The STAS/SEC14 domain-containing protein from Candidatus Lokiarchaeota poses a problem of mixed chemistry. Its site spreads hydrophobic side chains across helices and loops, with charged groups among them, so a binder must cover nonpolar surface without stranding a charge away from water.

The target sequence is: MYKIEKIGEFHFYLKVLGTFPPSVAERFIEDFNEKTNQLEKFSVIIDGLDFILLNLKSFEIILDFLKKNNERLVRSSYIVADNPVLNTEIQFLLDRAESPKRKLVNNFDEAKEWIGIEKIVIKKDQ

The starting design, a 90-residue minibinder, is: GKAELERERKREFKFLKKMIRALKGTKKEKLRLIREGKIPKSQHKATPEVLETRLEDVKEFFSDFVRKFGKEAPEEAEELKRMVEEVEAQ

Computed backbone of the complex, before any changes:
Amino acid sequence: MYKIEKIGEFHFYLKVLGTFPPSVAERFIEDFNEKTNQLEKFSVIIDGLDFILLNLKSFEIILDFLKKNNERLVRSSYIVADNPVLNTEIQFLLDRAESPKRKLVNNFDEAKEWIGIEKIVIKKDQ
Amino acid sequence: GKAELERERKREFKFLKKMIRALKGTKKEKLRLIREGKIPKSQHKATPEVLETRLEDVKEFFSDFVRKFGKEAPEEAEELKRMVEEVEAQ
């Protein structure tokens, strides 16, 4: 499951929960593209604190999506703490995406700092 | 081309090894905590059910690797097989 929330003019908060099978990955991509198709550039915080498992088949679907958006992406941060299997998978995903704009971080403060929104309150933080 | 396929094979091999190692380490840590009568810190994110599902997914990707590259890279296929069997035997 996932949630997409616009938190600024060009900034999005994505929450990923539980598992992420291929059908959910495809629905997420369609939804994200619909919300961003009029933007030249965007930045994203990916909140993976309740994320359990990225399905391995979904890995390649998401990788292709990330690569297609590398030029439009300003920065993204991925919060995935205390889950070694998921951390390994996400780190490999980001390595394969081949973009210095994507960063694995440990908490919301690091995530906000990376994308440049330290002052912006995310609704879920409250 | 052939160079592109070799890059793909090397990437998939490295990814599978890294995932199998991470799965082995996570399973070993959970087994240690259970033996010591402790509750894993992130139990709901790496439950036995999640670890078993991940193992099944890894076995599927391993089978696909063997189908695509088994003849070209039999030593890599054998190494991956032994690594999967080791995790299963835990």

Binder helix 1 lies against target V85, E89, F92 and R96, while helix 2 meets target I52, L53, L56 and V85. All structures and effects on binding are computed predictions, not measurements.

## Step 1: K41G

Binder K41, in helix 2, has no lasting contact with the target. If given K41G, the binder is predicted to bind worse than the starting design, which is retained. The variant cannot be placed on the target with confidence. Contacts do not explain this, though glycine may loosen the helix.

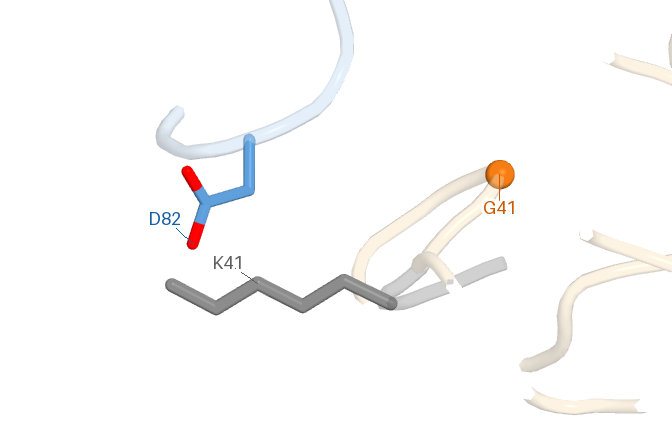
K41G laid onto the earlier pose, with the old side chain in gray, the new residue in orange and target D82 in blue. In every panel, a dashed line is a polar contact in that particular model; a bond that most other predictions lack is treated as absent in the text.

## Step 2: E12D

Binder E12, in helix 1, also lacks a steady partner. E12D, compared with the starting design, is predicted to enhance affinity greatly, and it is carried forward. D12 rests against target F92, while binder F15 gains target Q91 and binder F61 reaches F92. The shorter side chain may let the helices settle closer, even though binder D64 now approaches the like charge of target E60.

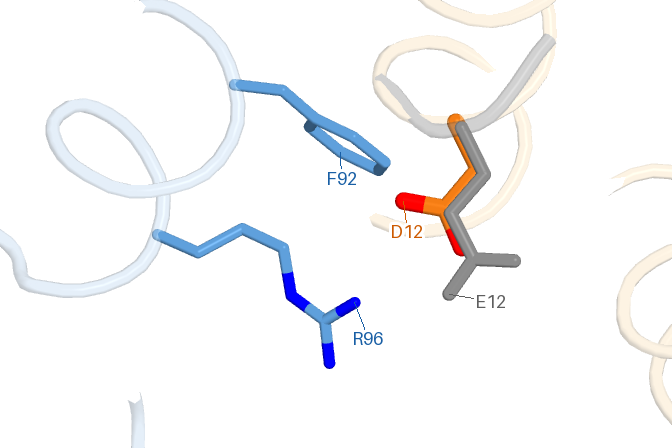
E12D with target F92 and R96, the old binder laid onto the new pose.

## Step 3: D12E+K18R

Binder D12 lies against target F92, and binder K18 grazes target T88. With D12E+K18R, predicted affinity drops sharply, and neither mutation is kept. No reliable pose emerges. Undoing the previous gain is a plausible cause, but the part played by K18R cannot be separated.

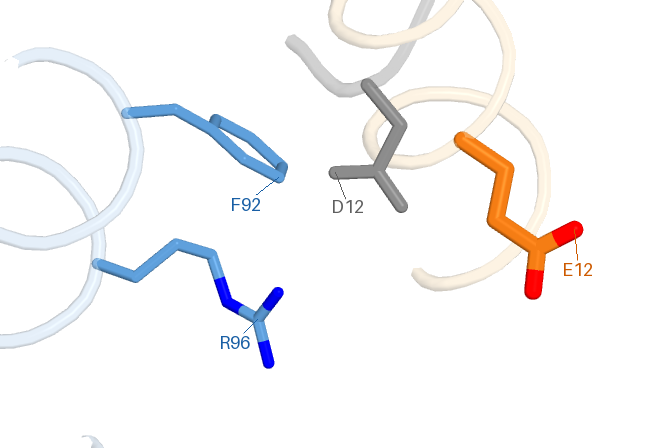
D12E with target F92 and R96.

## Step 4: V58I

Binder V58, in helix 2, just reaches target V85. After V58I, the binder is expected to show a large loss in affinity relative to the best design so far, so valine stays. I58 brushes target L56 in a shifted pose. Binder R54 gains a salt bridge to target E89, but binder D12 loses target F92, and binder F15 loses target Q91 and D95. The added bulk may favor helix 2 contacts at the expense of helix 1.

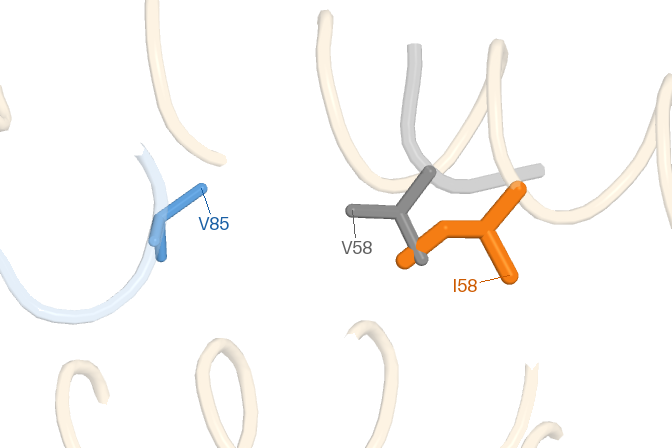
V58I with target V85.

## Step 5: F61M

Binder F61 spans target N55, L56, F59 and F92 from helix 2. Given F61M, the binder is predicted to bind worse, and the mutation is dropped. M61 holds only L56 of that group, and helix 1 loses the same contacts as in step 4. A flexible methionine probably cannot replace the broad face of a ring in this partly aromatic patch.

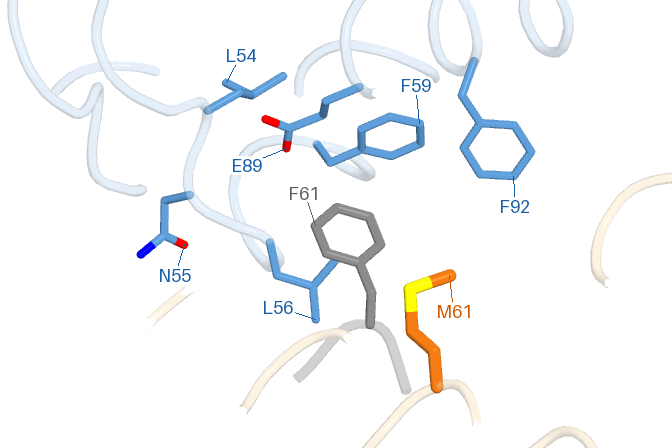
F61M with target N55, L56, F59 and F92.

## Step 6: R54H

Binder R54, in helix 2, leans on target L53 and hydrogen-bonds to target N83. R54H, compared with the best design so far, is predicted to enhance affinity greatly, and it joins E12D. H54 contacts target L53 and L56 and hydrogen-bonds to target E89. The pose changes, bringing binder F15 onto target T88 and binder M19 onto target V85. A compact ring that can both pack and hydrogen-bond may suit this mixed surface better than a long, charged chain.

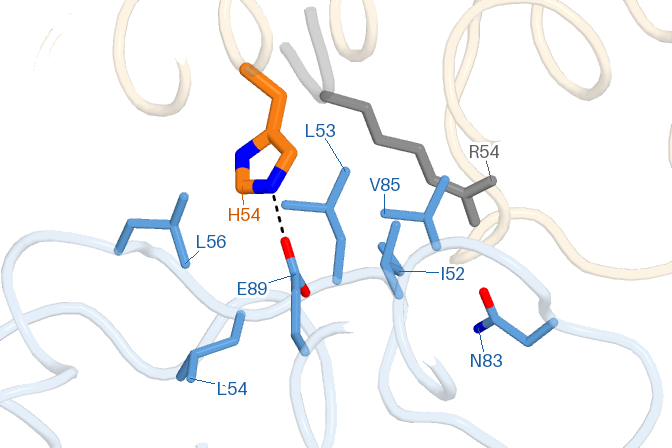
R54H with target L53, L56, N83 and E89.

## Step 7: E60R

Binder E60, in helix 2, forms a salt bridge with target K57. With E60R, affinity is expected to fall steeply, so glutamate stays. R60 lies on target L56, and the binder moves, giving up the contacts of its F15 with target T88 and its M19 with target V85. Reversing the charge near a target lysine plausibly drives the move, and a new salt bridge from binder R11 to target E98 does not compensate.

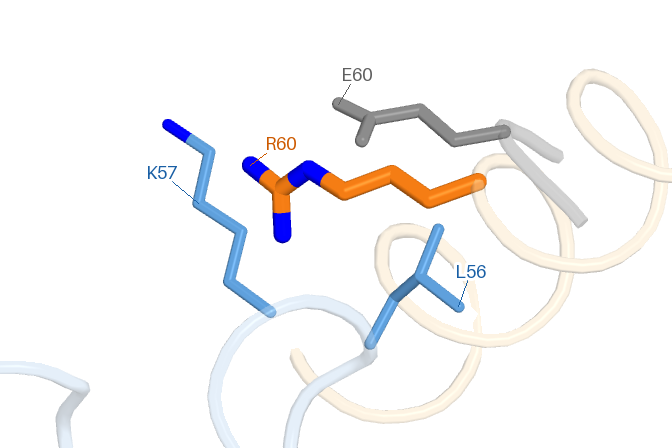
Binder E60R with target L56 and K57.

## Step 8: F15R

Binder F15, in helix 1, covers target T88 and F92. After F15R, the binder shows a large computed loss in affinity, and the mutation is set aside. The variant has no dependable pose. The likely cost is placing a charge where an aromatic ring shielded largely nonpolar surface.

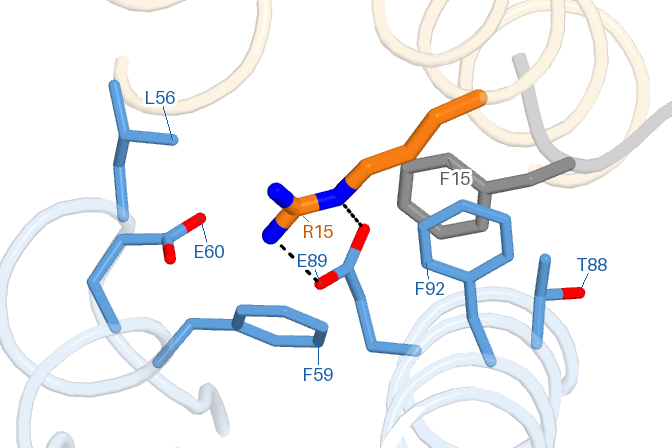
F15R with target residues including T88, E89 and F92.

## Step 9: L55M

Binder L55, in helix 2, makes no consistent target contact. If given L55M, the binder is predicted to bind about as well as before, and leucine is retained. M55 also stays off the target, which probably explains the tolerance. An added contact between binder F15 and target E89 brings no evident benefit.

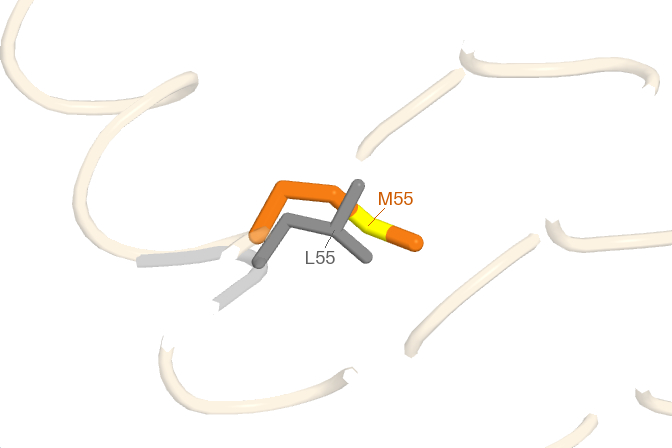
L55M, with no target residue near enough to draw.

## Step 10: T53L

Binder T53, in helix 2, has no steady partner in the current pose. T53L is predicted to enhance affinity over the best design so far, and it is kept. The new leucine lightly touches target T19 and L53. As the pose shifts, binder V50 meets target I52, and binder H54 trades target L56 and E89 for packing against V85 and a hydrogen bond to the I52 backbone. The gain may owe more to this reseating along the loop than to the leucine's own light contacts.

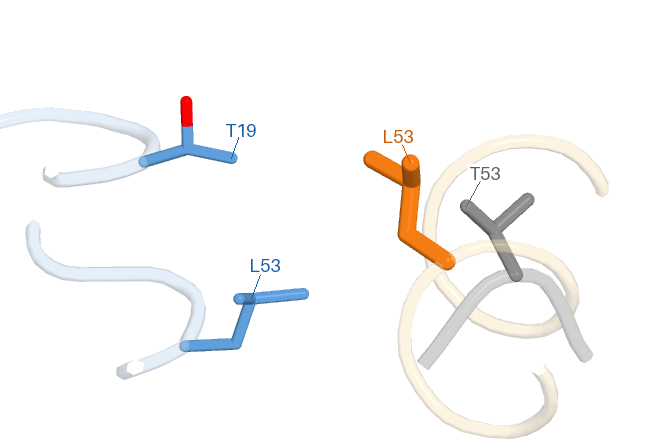
Binder T53L with target T19 and L53, the old binder laid onto the new pose.

## Step 11: R11Q

Binder R11, in helix 1, lies against target F92 and R96, close to the latter's positive charge. With R11Q, predicted affinity stays about level, and arginine remains. Q11 only skims both residues, while binder D12 forms a salt bridge with R96. Better electrostatics may be offset by poorer packing.

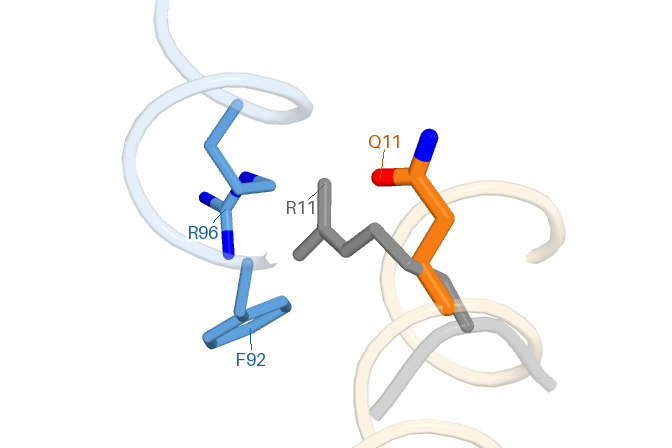
R11Q with target F92 and R96.

## Step 12: M19L+P48L

Binder M19, in helix 1, contacts target V85 and E89, whereas binder P48, in helix 2, has no stable target contact. After M19L+P48L, the binder is expected to gain affinity, and both mutations are carried forward. L19 keeps both partners and adds target T88. L48 stays off the target, and binder V50 eases away from target I52. Branched leucine may fit the target helix better, and replacing proline may steady helix 2, but neither mutation can be credited alone.

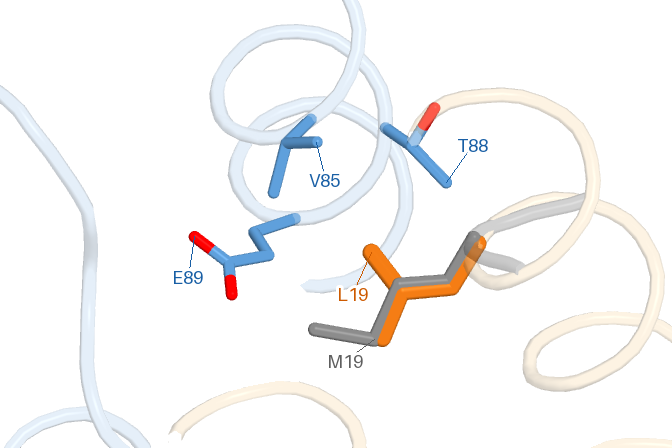
M19L with target V85, T88 and E89.

## Step 13: F15I+E60R

Binder F15 sits on target T88 and F92, and binder E60 now only brushes target N55 and L56. Given F15I+E60R, the binder is predicted to bind far worse, and the pair is dropped. I15 contacts target T88, Q91 and F92, and R60 again lies on target L56. Binder H54 loses its bond to the target I52 backbone. E60R is suspect after step 7, although here there is no steady salt bridge to break, so arginine itself may disturb the fit. The effect of F15I is unresolved.

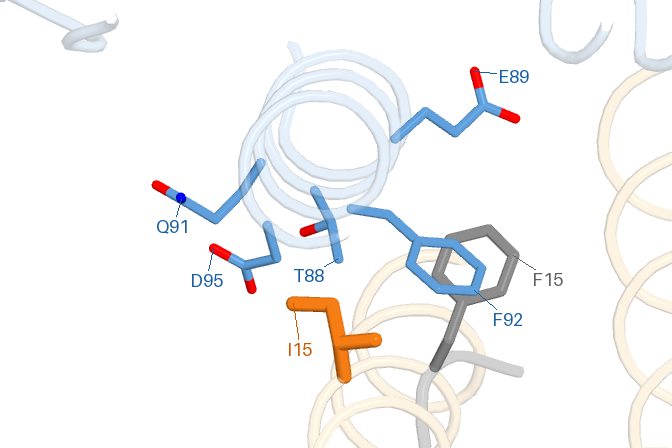
F15I with target T88, Q91 and F92.

## Step 14: F15Y+D57E

Binder F15 contacts target T88 and F92, while binder D57, in helix 2, rests on target L53 near the like charge of target E89. F15Y+D57E, compared with the best design so far, is predicted to reduce affinity and is not kept. Y15 contacts target Q91, F92 and D95, leaving T88. E57 touches target L53 and N55 and hydrogen-bonds to the L56 backbone, while binder L19 loses target E89. The larger side chains may pull their neighbors out of place, but either could be responsible.

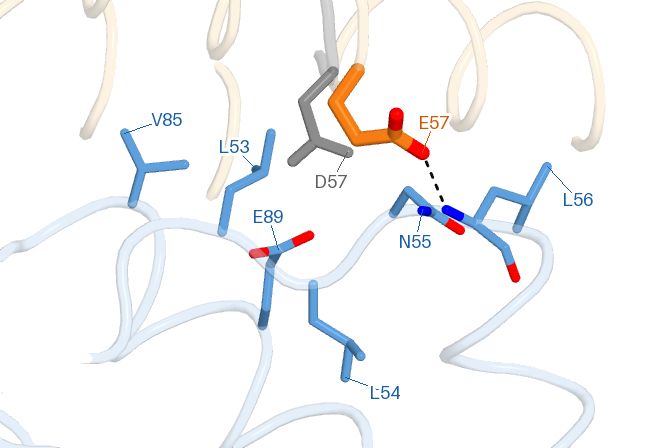
D57E with target L53, N55, L56 and E89.

## Step 15: L23A

Binder L23, in helix 1, sits against target V85. With L23A, affinity is expected to hold roughly steady, and leucine is retained. A23 scarcely reaches V85, but binder V50 settles on target I52 and binder L53 on target T19. These adjustments may make up for a contact that matters little.

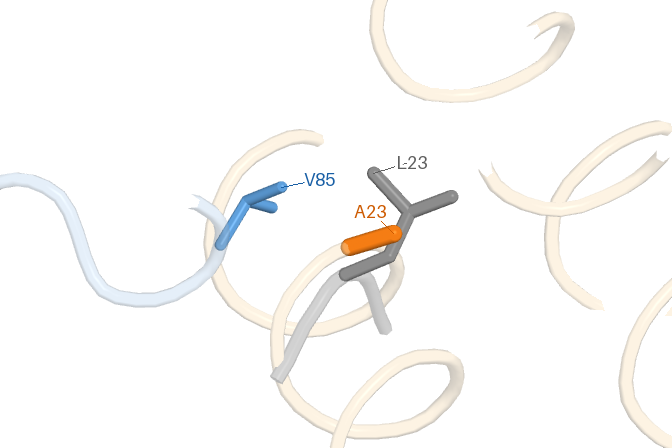
L23A with target V85.

## Step 16: V50L

Binder V50, in helix 2, makes glancing contact with target I52. After V50L, the binder shows approximate parity in computed affinity with the best design so far, which stands. L50 touches I52 just as lightly, although binder L53 sits more firmly on target L53. Position 50 seems too peripheral to profit from extra bulk.

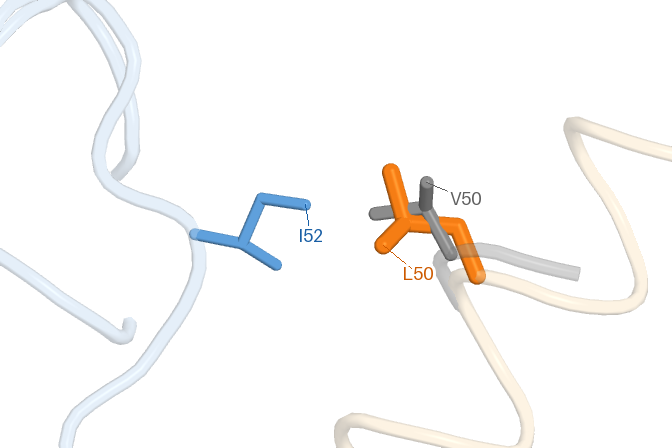
V50L with target I52.

## Step 17: R11E

Binder R11 still contacts target F92 and the like-charged R96. If given R11E, the binder is predicted to bind much the same, so arginine stays. Binder E11 and D12 both form salt bridges with R96, but position 11 no longer rests on F92. Salt bridges open to water often yield little, and here they may only repay the lost packing.

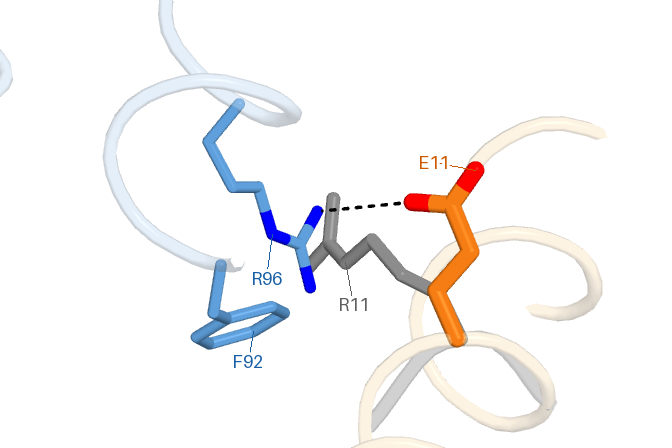
R11E with target F92 and R96.

## The design and the site

The best design overall carries E12D+M19L+P48L+T53L+R54H. It is predicted to bind far better than the starting design, with a confidently modelled interface.

Its sequence is: GKAELERERKRDFKFLKKLIRALKGTKKEKLRLIREGKIPKSQHKATLEVLELHLEDVKEFFSDFVRKFGKEAPEEAEELKRMVEEVEAQ

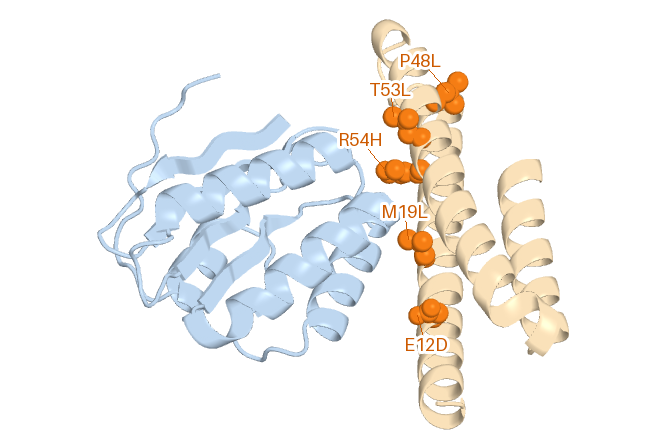
The final complex, with the target in pale blue, the binder in pale orange and the side chains that differ from the start as orange spheres.

The predictions favor a binder that covers two hydrophobic patches. On helix 1, phenylalanine at 15 covers target T88 and F92, while L19, A22 and L23 gather around target V85. On helix 2, phenylalanine at 61 covers target N55, L56 and F59. Between the patches, histidine is favored over arginine at binder position 54, where it combines packing with a hydrogen bond to the target I52 backbone. Leucine is favored beside it at 53, and the short aspartate over glutamate at 12, although D12 has no steady target contact in the final pose. The leucines at 19 and 48 are supported only as a pair.

The predictions disfavor arginine at binder positions 15 and 60, methionine at 61, isoleucine at 58 and glycine at 41. Positions 11, 23, 50 and 55 tolerate the substitutions tried and offer the most room for change. Like charges remain close between binder R11, D57 and D64 and target R96, E89 and E60, respectively, yet relieving the first pairing brings no predicted gain. At this site, the modelled fit of both helices appears to matter more than an added salt bridge.